User: The target is a rubredoxin-like domain-containing protein from Weeksellaceae.

Target sequence: MIEYNCRVCGFNIFPDEFWEDESPTYLICPCCGCESGNDDYKIDSIKQYRDIWISKGAKWFNPKEIPEDWHLEEQLEKIPTKFR

Starting antibody Fv, numbered sequentially along each chain: VH: DVQLQESGPSLVKPSQTLSLTCSVTGDSISNKAWSWIRKFPGNRLEYMGYVDIGGGTRYNPSLKSRISITRDTSKNQYYLDLNSVTTEDTATYYCANRALLYWGQGTLVTVSA VL: DIVLTQSPATLSVTPGNSVSLSCRASQSVRFYLHWYQQKSHESPRLLIKAASHRMSGIPSRFSGSGSGTDFTLSINSVETEDFGMYFCQQSSRRLITFGGGTKLEIK

This is the structural model for those sequences.
């Protein structure tokens, strides 16, 4: 299955892909900076990355890609349940 | 402080298999994905491939029929095998993590009759 | 494959002056462009991740900019320790590719 949502922060990178058929793409999330396959392979790593990212103010890794009217809580709801 | 060190022969004859070892300290290799990169004479860098956390591999299509990357988690080592080498495979070979943040010092391998 | 073209091939500079190194991609790589320094007899060192993110321990005189196909590494007030090779690398596709490099040398 193709994963379009960052496992850490829920950002949807469509039409690009974070994971394809259990194979990471190693793309860096423009929101949280998480690299698929490096930072998000294990649930403990995902949670640790998220906690650190939030503790630093949940800043965008690439601010030029911030959507209009972006809200952290709404995006976190897009994290697949198994990665929360 | 993750450290990587390449080891293996510095001279390989054409048609043979080039085999290199990367020894990793400071982390378990089962926690990361690990790469091989080479630098040809003239400073051209080529990404060769990687082995992921689950043991799966991906290779540069130009090398796909000749390359194998494997690992031994009990020795904390991963390996490069490049089959049927020619003089065009003469290069400095580097091991690195997949993010290309931690690199070994590099080892020059010459392919010559 | 995405081809990265670096220019100039060689850049001669007097220490204290500022320089800009160019990397141009054959297709858009968005912000997935990274910069490395390699000095003689050393392995590559990651300077700038994702177009503009300076790595920890890298002096503030190094900065990166650009997106899409055109990227620049800037070095303000070049120091003697900065001489060496500089490579760009893209990760926007599954196959990583590198630029051909720019040699930064003392004038």
């Amino acid at each position: 299955m193709i994963e379009y949502n960052c496992r850490v922060c829920g950002f949807n990178i469509f039409p690009d892909e974070f994971w394809e058929d259990e194979s990471p793409t190693y793309l860096i999330c423009p929101c949280c900076g998480c690299e698929s396959g490096n930072d998000d392979y294990k649930i403990d790593s995902i949670k640790q990355y998220r906690d650190i990212w939030i503790s630093k103010g949940a800043k965008w890794f690439n601010p030029k890609e911030i959507p209009e009217d972006w809200h952290l809580e709404e995006q976190l709801e897009k994290i697949p349940t198994k990665f929360r | 402080d993750v450290q990587l060190q390449e080891s293996g022969p510095s001279l390989v004859k054409p048609s043979q298999t080039l085999s290199l070892t990367c020894s990793v300290t400071g982390d378990s290799i089962s926690n990361k994905a690990w790469s091989w990169i080479r630098k040809f004479p003239g400073n051209r860098l080529e990404y060769m491939g990687y082995v992921d956390i689950g043991g799966g591999t991906r290779y540069n299509p130009s090398l796909k029929s000749r390359i194998s990357i494997t690992r031994d988690t009990s020795k904390n080592q991963y390996y490069l095998d490049l089959n049927s080498v020619t003089t065009e495979d003469t290069a400095t070979y580097y091991c690195a993590n997949r993010a290309l943040l931690y690199w070994g010092q590099g080892t020059l391998v010459t392919v010559s009759a | 494959d995405i081809v990265l073209t670096q220019s100039p091939a060689t850049l001669s500079v007097t220490p204290g002056n500022s320089v800009s190194l160019s990397c141009r991609a054959s297709q858009s790589v968005r912000f997935y462009l990274h910069w490395y320094q390699q000095k003689s007899h050393e392995s590559p060192r990651l300077l700038i991740k994702a177009a503009s993110h300076r790595m920890s321990g890298i002096p503030s005189r190094f900065s990166g900019s650009g997106s899409g196909t055109d990227f620049t590494l800037s070095i303000n007030s070049v120091e003697t320790e900065d001489f060496g090779m500089y490579f760009c690398q893209q990760s926007s596709r599954r196959l990583i590719t590198f630029g051909g490099g720019t040699k930064l040398e003392i004038k």

Reply: The complexes are modeled, so every structure and binding outcome is a prediction rather than a measurement.

User: What does VH N31K/R58Y do?

Reply: It is predicted to impair binding. VH Asn31 in CDR-H1 grazes target Lys42, and VH Arg58 in CDR-H2 grazes target Ser23; neither replacement keeps a steady contact. Two nearby lysines may repel each other, but either replacement could be responsible. The starting design remains the template.

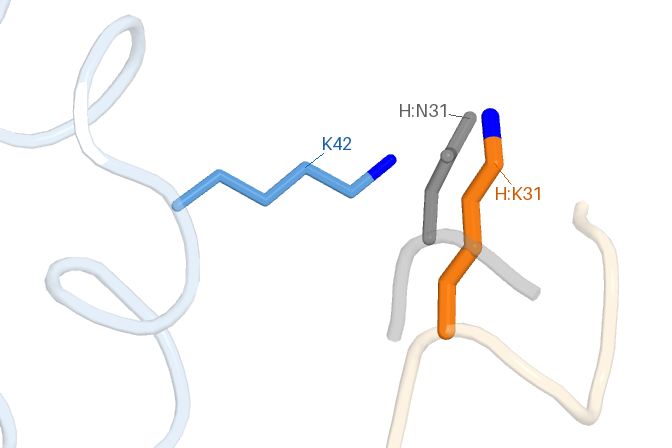
VH N31K near target Lys42, with the old side chain gray, the new one orange and the target blue. Here and below, any dashes link polar atoms that lie close in one sampled model; only those that persist from model to model count as bonds in the text.

User: What about VL F31A/S92T?

Reply: That brings a large predicted loss. VL Phe31 in CDR-L1 rests against target Pro30, Phe61, Asn62 and Glu65, while VL Ser92 only brushes target Leu27. Removing the aromatic ring is a plausible cause, though the variant cannot be placed reliably on the target.

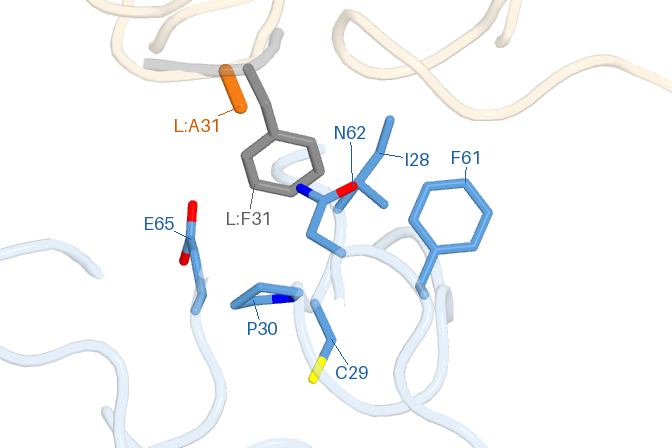
VL F31A with target Ile28, Pro30, Phe61, Asn62 and Glu65.

User: And VL R30K/S91G?

Reply: Predicted binding is essentially unchanged, so the template stays. VL Arg30 forms salt bridges with target Asp16 and Glu65, whereas lysine keeps only the first. VL position 91 skims target Leu27 either way. Elsewhere, VL Phe31 and Tyr32 lose some contacts, perhaps offset by a new salt bridge from VL Lys49 to target Glu35.

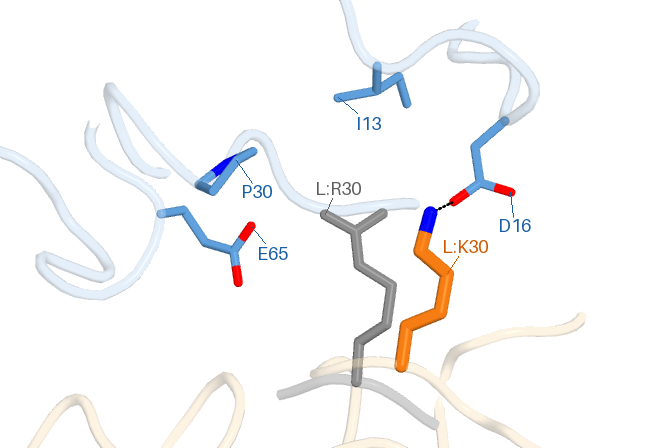
VL R30K with target Ile13, Asp16, Pro30 and Glu65.

User: How does VH S28P/VL L95I fare?

Reply: It is predicted to improve binding and becomes the template. Neither position, in CDR-H1 and CDR-L3 respectively, steadily touches the target before or after. However, VL Arg94 gains a hydrogen bond to the backbone of target Ser23. Proline and isoleucine both restrict backbone motion, so the benefit may come through loop shape.

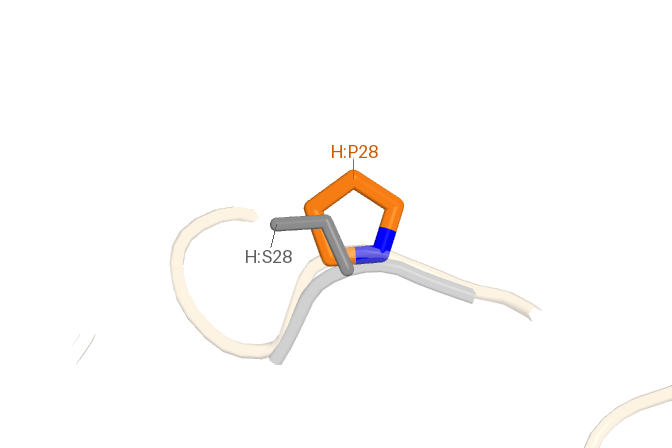
VH S28P, with the old binder overlaid on the new pose and no target residue close enough to draw.

User: What happens with VH R58S/R98Y?

Reply: Predicted binding is sharply reduced. Tyrosine at VH 98 in CDR-H3 lies against target Tyr26, as arginine does, while VH Ser58 gives up a faint contact with target Glu20. VL Arg94 also loses its hydrogen bonds to target Ser23 and its contact with target Thr25. Removing two positive charges may suit this acidic target poorly.

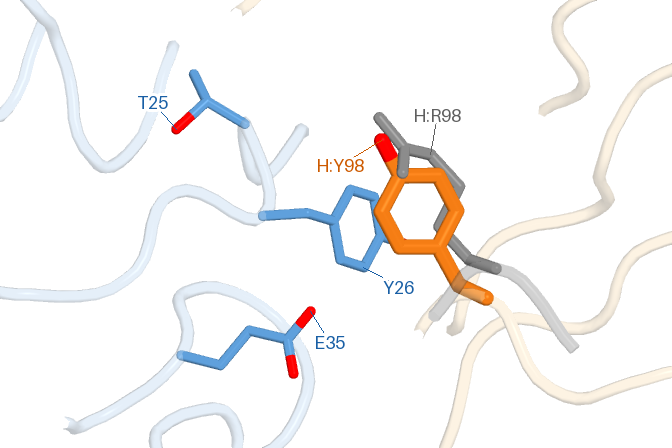
VH R98Y with target Thr25, Tyr26 and Glu35.

User: And VH R58G/VL R94Y?

Reply: This pair is predicted to diminish binding greatly. In the template, VL Arg94 in CDR-L3 engages the target through a salt bridge to Glu20, hydrogen bonds to Ser23 and packing against Ser23 and Thr25. The variant has no dependable bound model, but tyrosine cannot supply that charge pairing, which probably matters more than the marginal contact of VH Arg58.

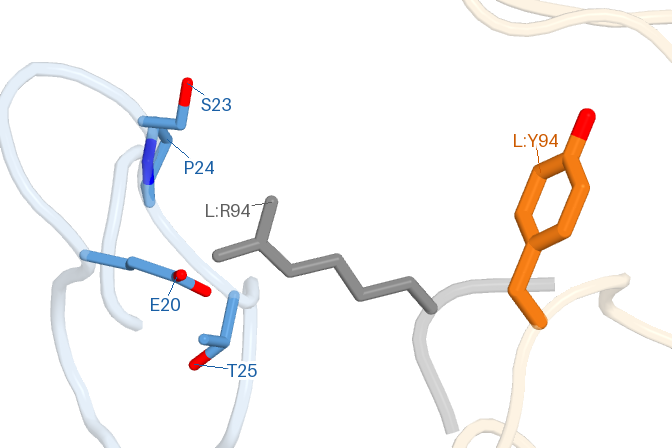
VL R94Y with target Glu20, Ser23, Pro24 and Thr25.

User: What does VH I53V/VL F31R give?

Reply: Predicted binding stays about level, and neither replacement is kept. VH Val53 in CDR-H2 preserves the contact with target Tyr41. VL Arg31 trades the ring's packing against target Ile28, Pro30, Phe61 and Asn62 for a salt bridge to target Glu65, which VL Arg30 relinquishes. New contacts, including VL Lys49 against target Phe61, may compensate.

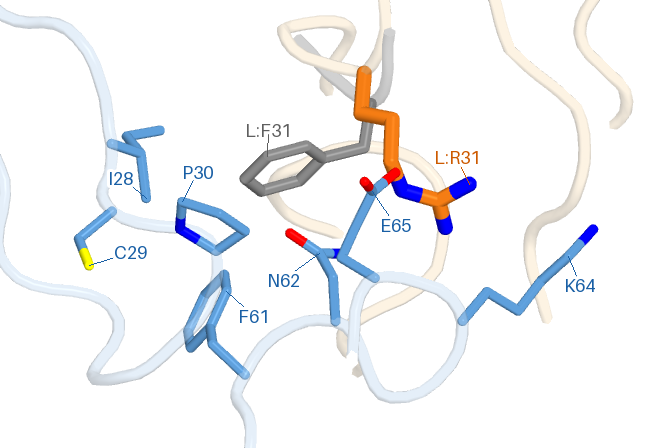
VL F31R with target Ile28, Pro30, Phe61, Asn62 and Glu65.

User: How about VH I53L alone?

Reply: The result is a predicted loss. Leucine still meets target Tyr41, but VL Arg94 loses its hydrogen bonds to target Ser23. Isoleucine and valine branch next to the backbone, while leucine branches farther out, so shape may count here beyond hydrophobicity.

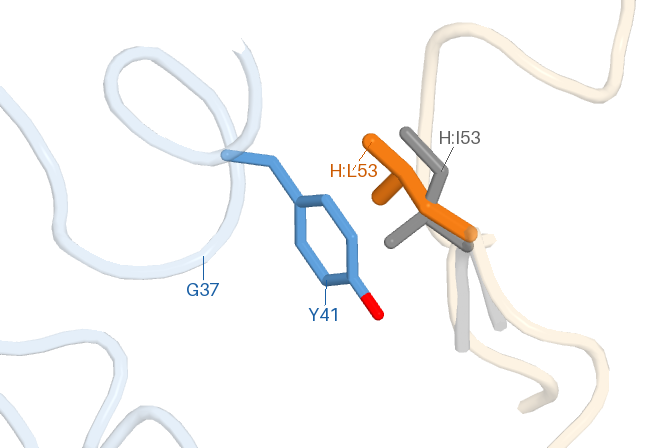
VH I53L with target Gly37 and Tyr41, the old binder overlaid on the new pose.

User: What about VH A33R/VL F31W?

Reply: It is predicted to impair binding severely. VH Ala33 in CDR-H1 sits against target Tyr26, and VL Phe31 covers the patch around target Pro30 and Phe61. Both replacements add bulk, so crowding is plausible, but no trustworthy arrangement emerges to show where.

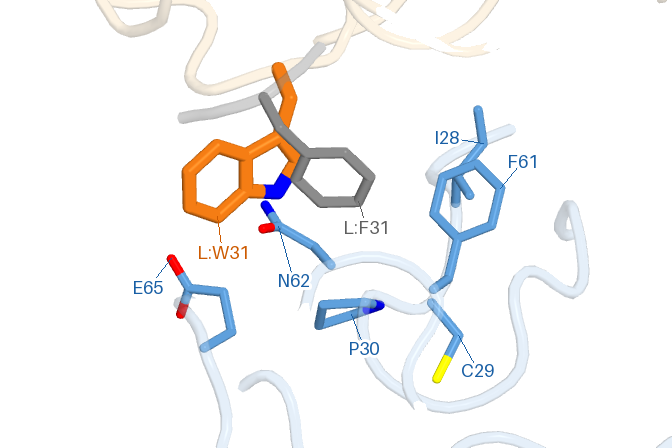
VL F31W with target Ile28, Pro30, Phe61, Asn62 and Glu65.

User: And VH D52M/R58K?

Reply: There is no appreciable predicted change, and the template stands. VH Asp52 hydrogen-bonds to target Tyr26, whereas methionine leans on target Ser23 instead, possibly an even trade. VH Lys58 loses the glancing contact with target Glu20 but preserves the positive charge.

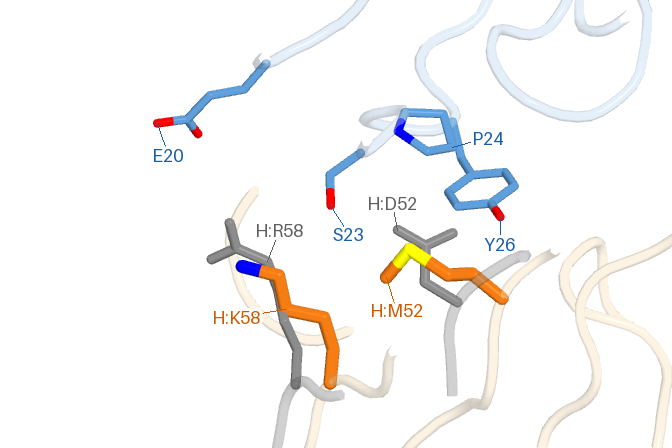
VH D52M/R58K with target Glu20, Ser23, Pro24 and Tyr26.

User: What does VH A33P do?

Reply: Predicted binding is about the same, so alanine stays. The compact proline keeps the contact with target Tyr26 and also reaches target Asn38. Losses elsewhere may balance that, including the hydrogen bond from VL Tyr32 to the backbone of target Ile28.

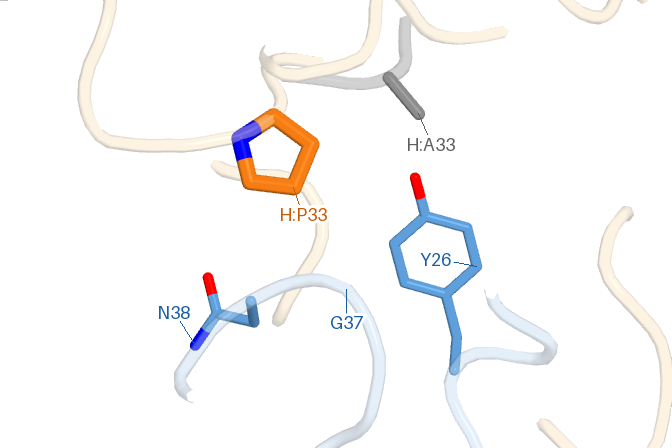
VH A33P with target Tyr26, Gly37 and Asn38.

User: And VH I53P?

Reply: It is predicted to diminish binding. Proline touches target Tyr41 as isoleucine does, so the contacts do not explain the loss. It fits a possible preference for the beta-branched shape of isoleucine and valine.

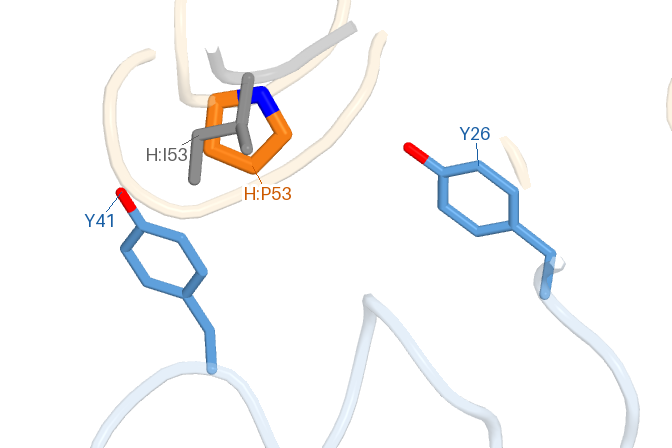
VH I53P with target Tyr26 and Tyr41.

User: How does VH R98T/VL Y32M compare?

Reply: Predicted binding is reduced. VH Thr98 still meets target Tyr26, and VL Met32 in CDR-L1 still lies against target Leu27 and Ile28. Methionine lacks tyrosine's hydroxyl, however, and the hydrogen bond to the target Ile28 backbone disappears. That, the lost charge at VH 98, or both could account for the result.

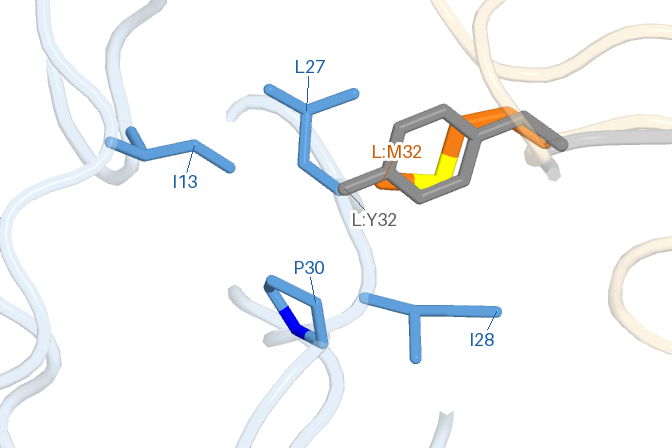
VL Y32M with target Ile13, Leu27, Ile28 and Pro30.

User: What about VH G56K?

Reply: It is predicted to boost binding and joins the template. Glycine at this CDR-H2 position has no steady target contact, while lysine just reaches target Asp21 and Ser23. Attraction to the acidic surface is a reasonable inference. VL Arg94 loses its hydrogen bonds to target Ser23 here too, so those bonds alone do not decide the outcome.

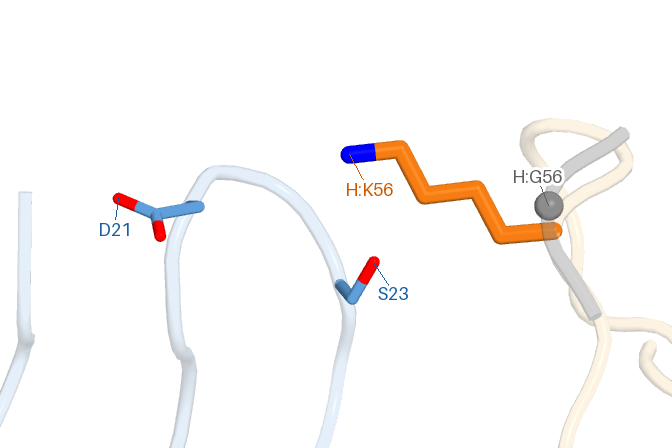
VH G56K with target Asp21 and Ser23.

User: And VL R93K/I96L?

Reply: This variant gives a predicted gain and becomes the template. Neither CDR-L3 position holds a steady target contact before or after. Between them, VL Arg94 gains hydrogen bonds to the backbones of target Ser23 and Pro24. VH Arg58 also gains a hydrogen bond to target Ser23, while VH Asp52 loses one. The pair may help position the loop, though their contributions cannot be separated.

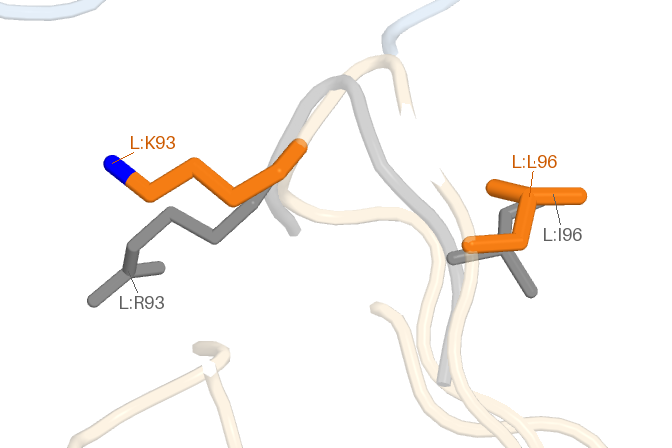
VL R93K/I96L, with no target residue close enough to draw.

User: Which design is best overall?

Reply: The one carrying VH S28P/G56K and VL R93K/L95I/I96L. It is predicted to improve binding greatly over the start, and its interface is modeled with confidence.

Its sequence: VH: DVQLQESGPSLVKPSQTLSLTCSVTGDPISNKAWSWIRKFPGNRLEYMGYVDIGGKTRYNPSLKSRISITRDTSKNQYYLDLNSVTTEDTATYYCANRALLYWGQGTLVTVSA VL: DIVLTQSPATLSVTPGNSVSLSCRASQSVRFYLHWYQQKSHESPRLLIKAASHRMSGIPSRFSGSGSGTDFTLSINSVETEDFGMYFCQQSSKRILTFGGGTKLEIK

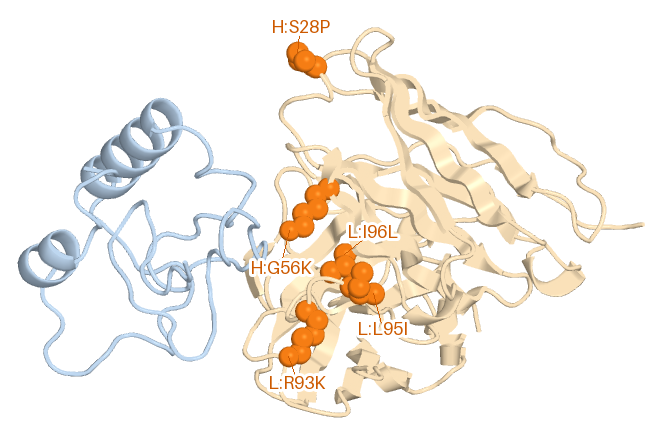
The final complex, with the target pale blue, the binder pale orange and side chains that differ from the start as orange spheres.

User: What does this target want from a binder?

Reply: The predictions favor keeping the central packing. VL Phe31 covers target Pro30 and Phe61, while VL Tyr32 supplies a ring against target Leu27 and Ile28 plus a hydrogen bond to the target backbone. VH Ala33, Tyr50 and Arg98 surround target Tyr26, with compact proline also tolerated at VH 33. Target Tyr41 appears to prefer isoleucine or valine at VH 53.

They also favor positive side chains facing the acidic loops: VL Arg30 toward target Asp16 and Glu65, VL Arg94 toward target Glu20, and VH Lys56 near target Asp21. Every predicted gain comes from positions that previously lack steady target contact, which suggests refining the rim and supporting loops.

The predictions argue against leucine or proline at VH 53. Less certainly, because the evidence comes from paired replacements, they disfavor bulk at VH 33, alanine or tryptophan at VL 31, methionine at VL 32, and removing the positive charge at VH 58, VH 98 or VL 94.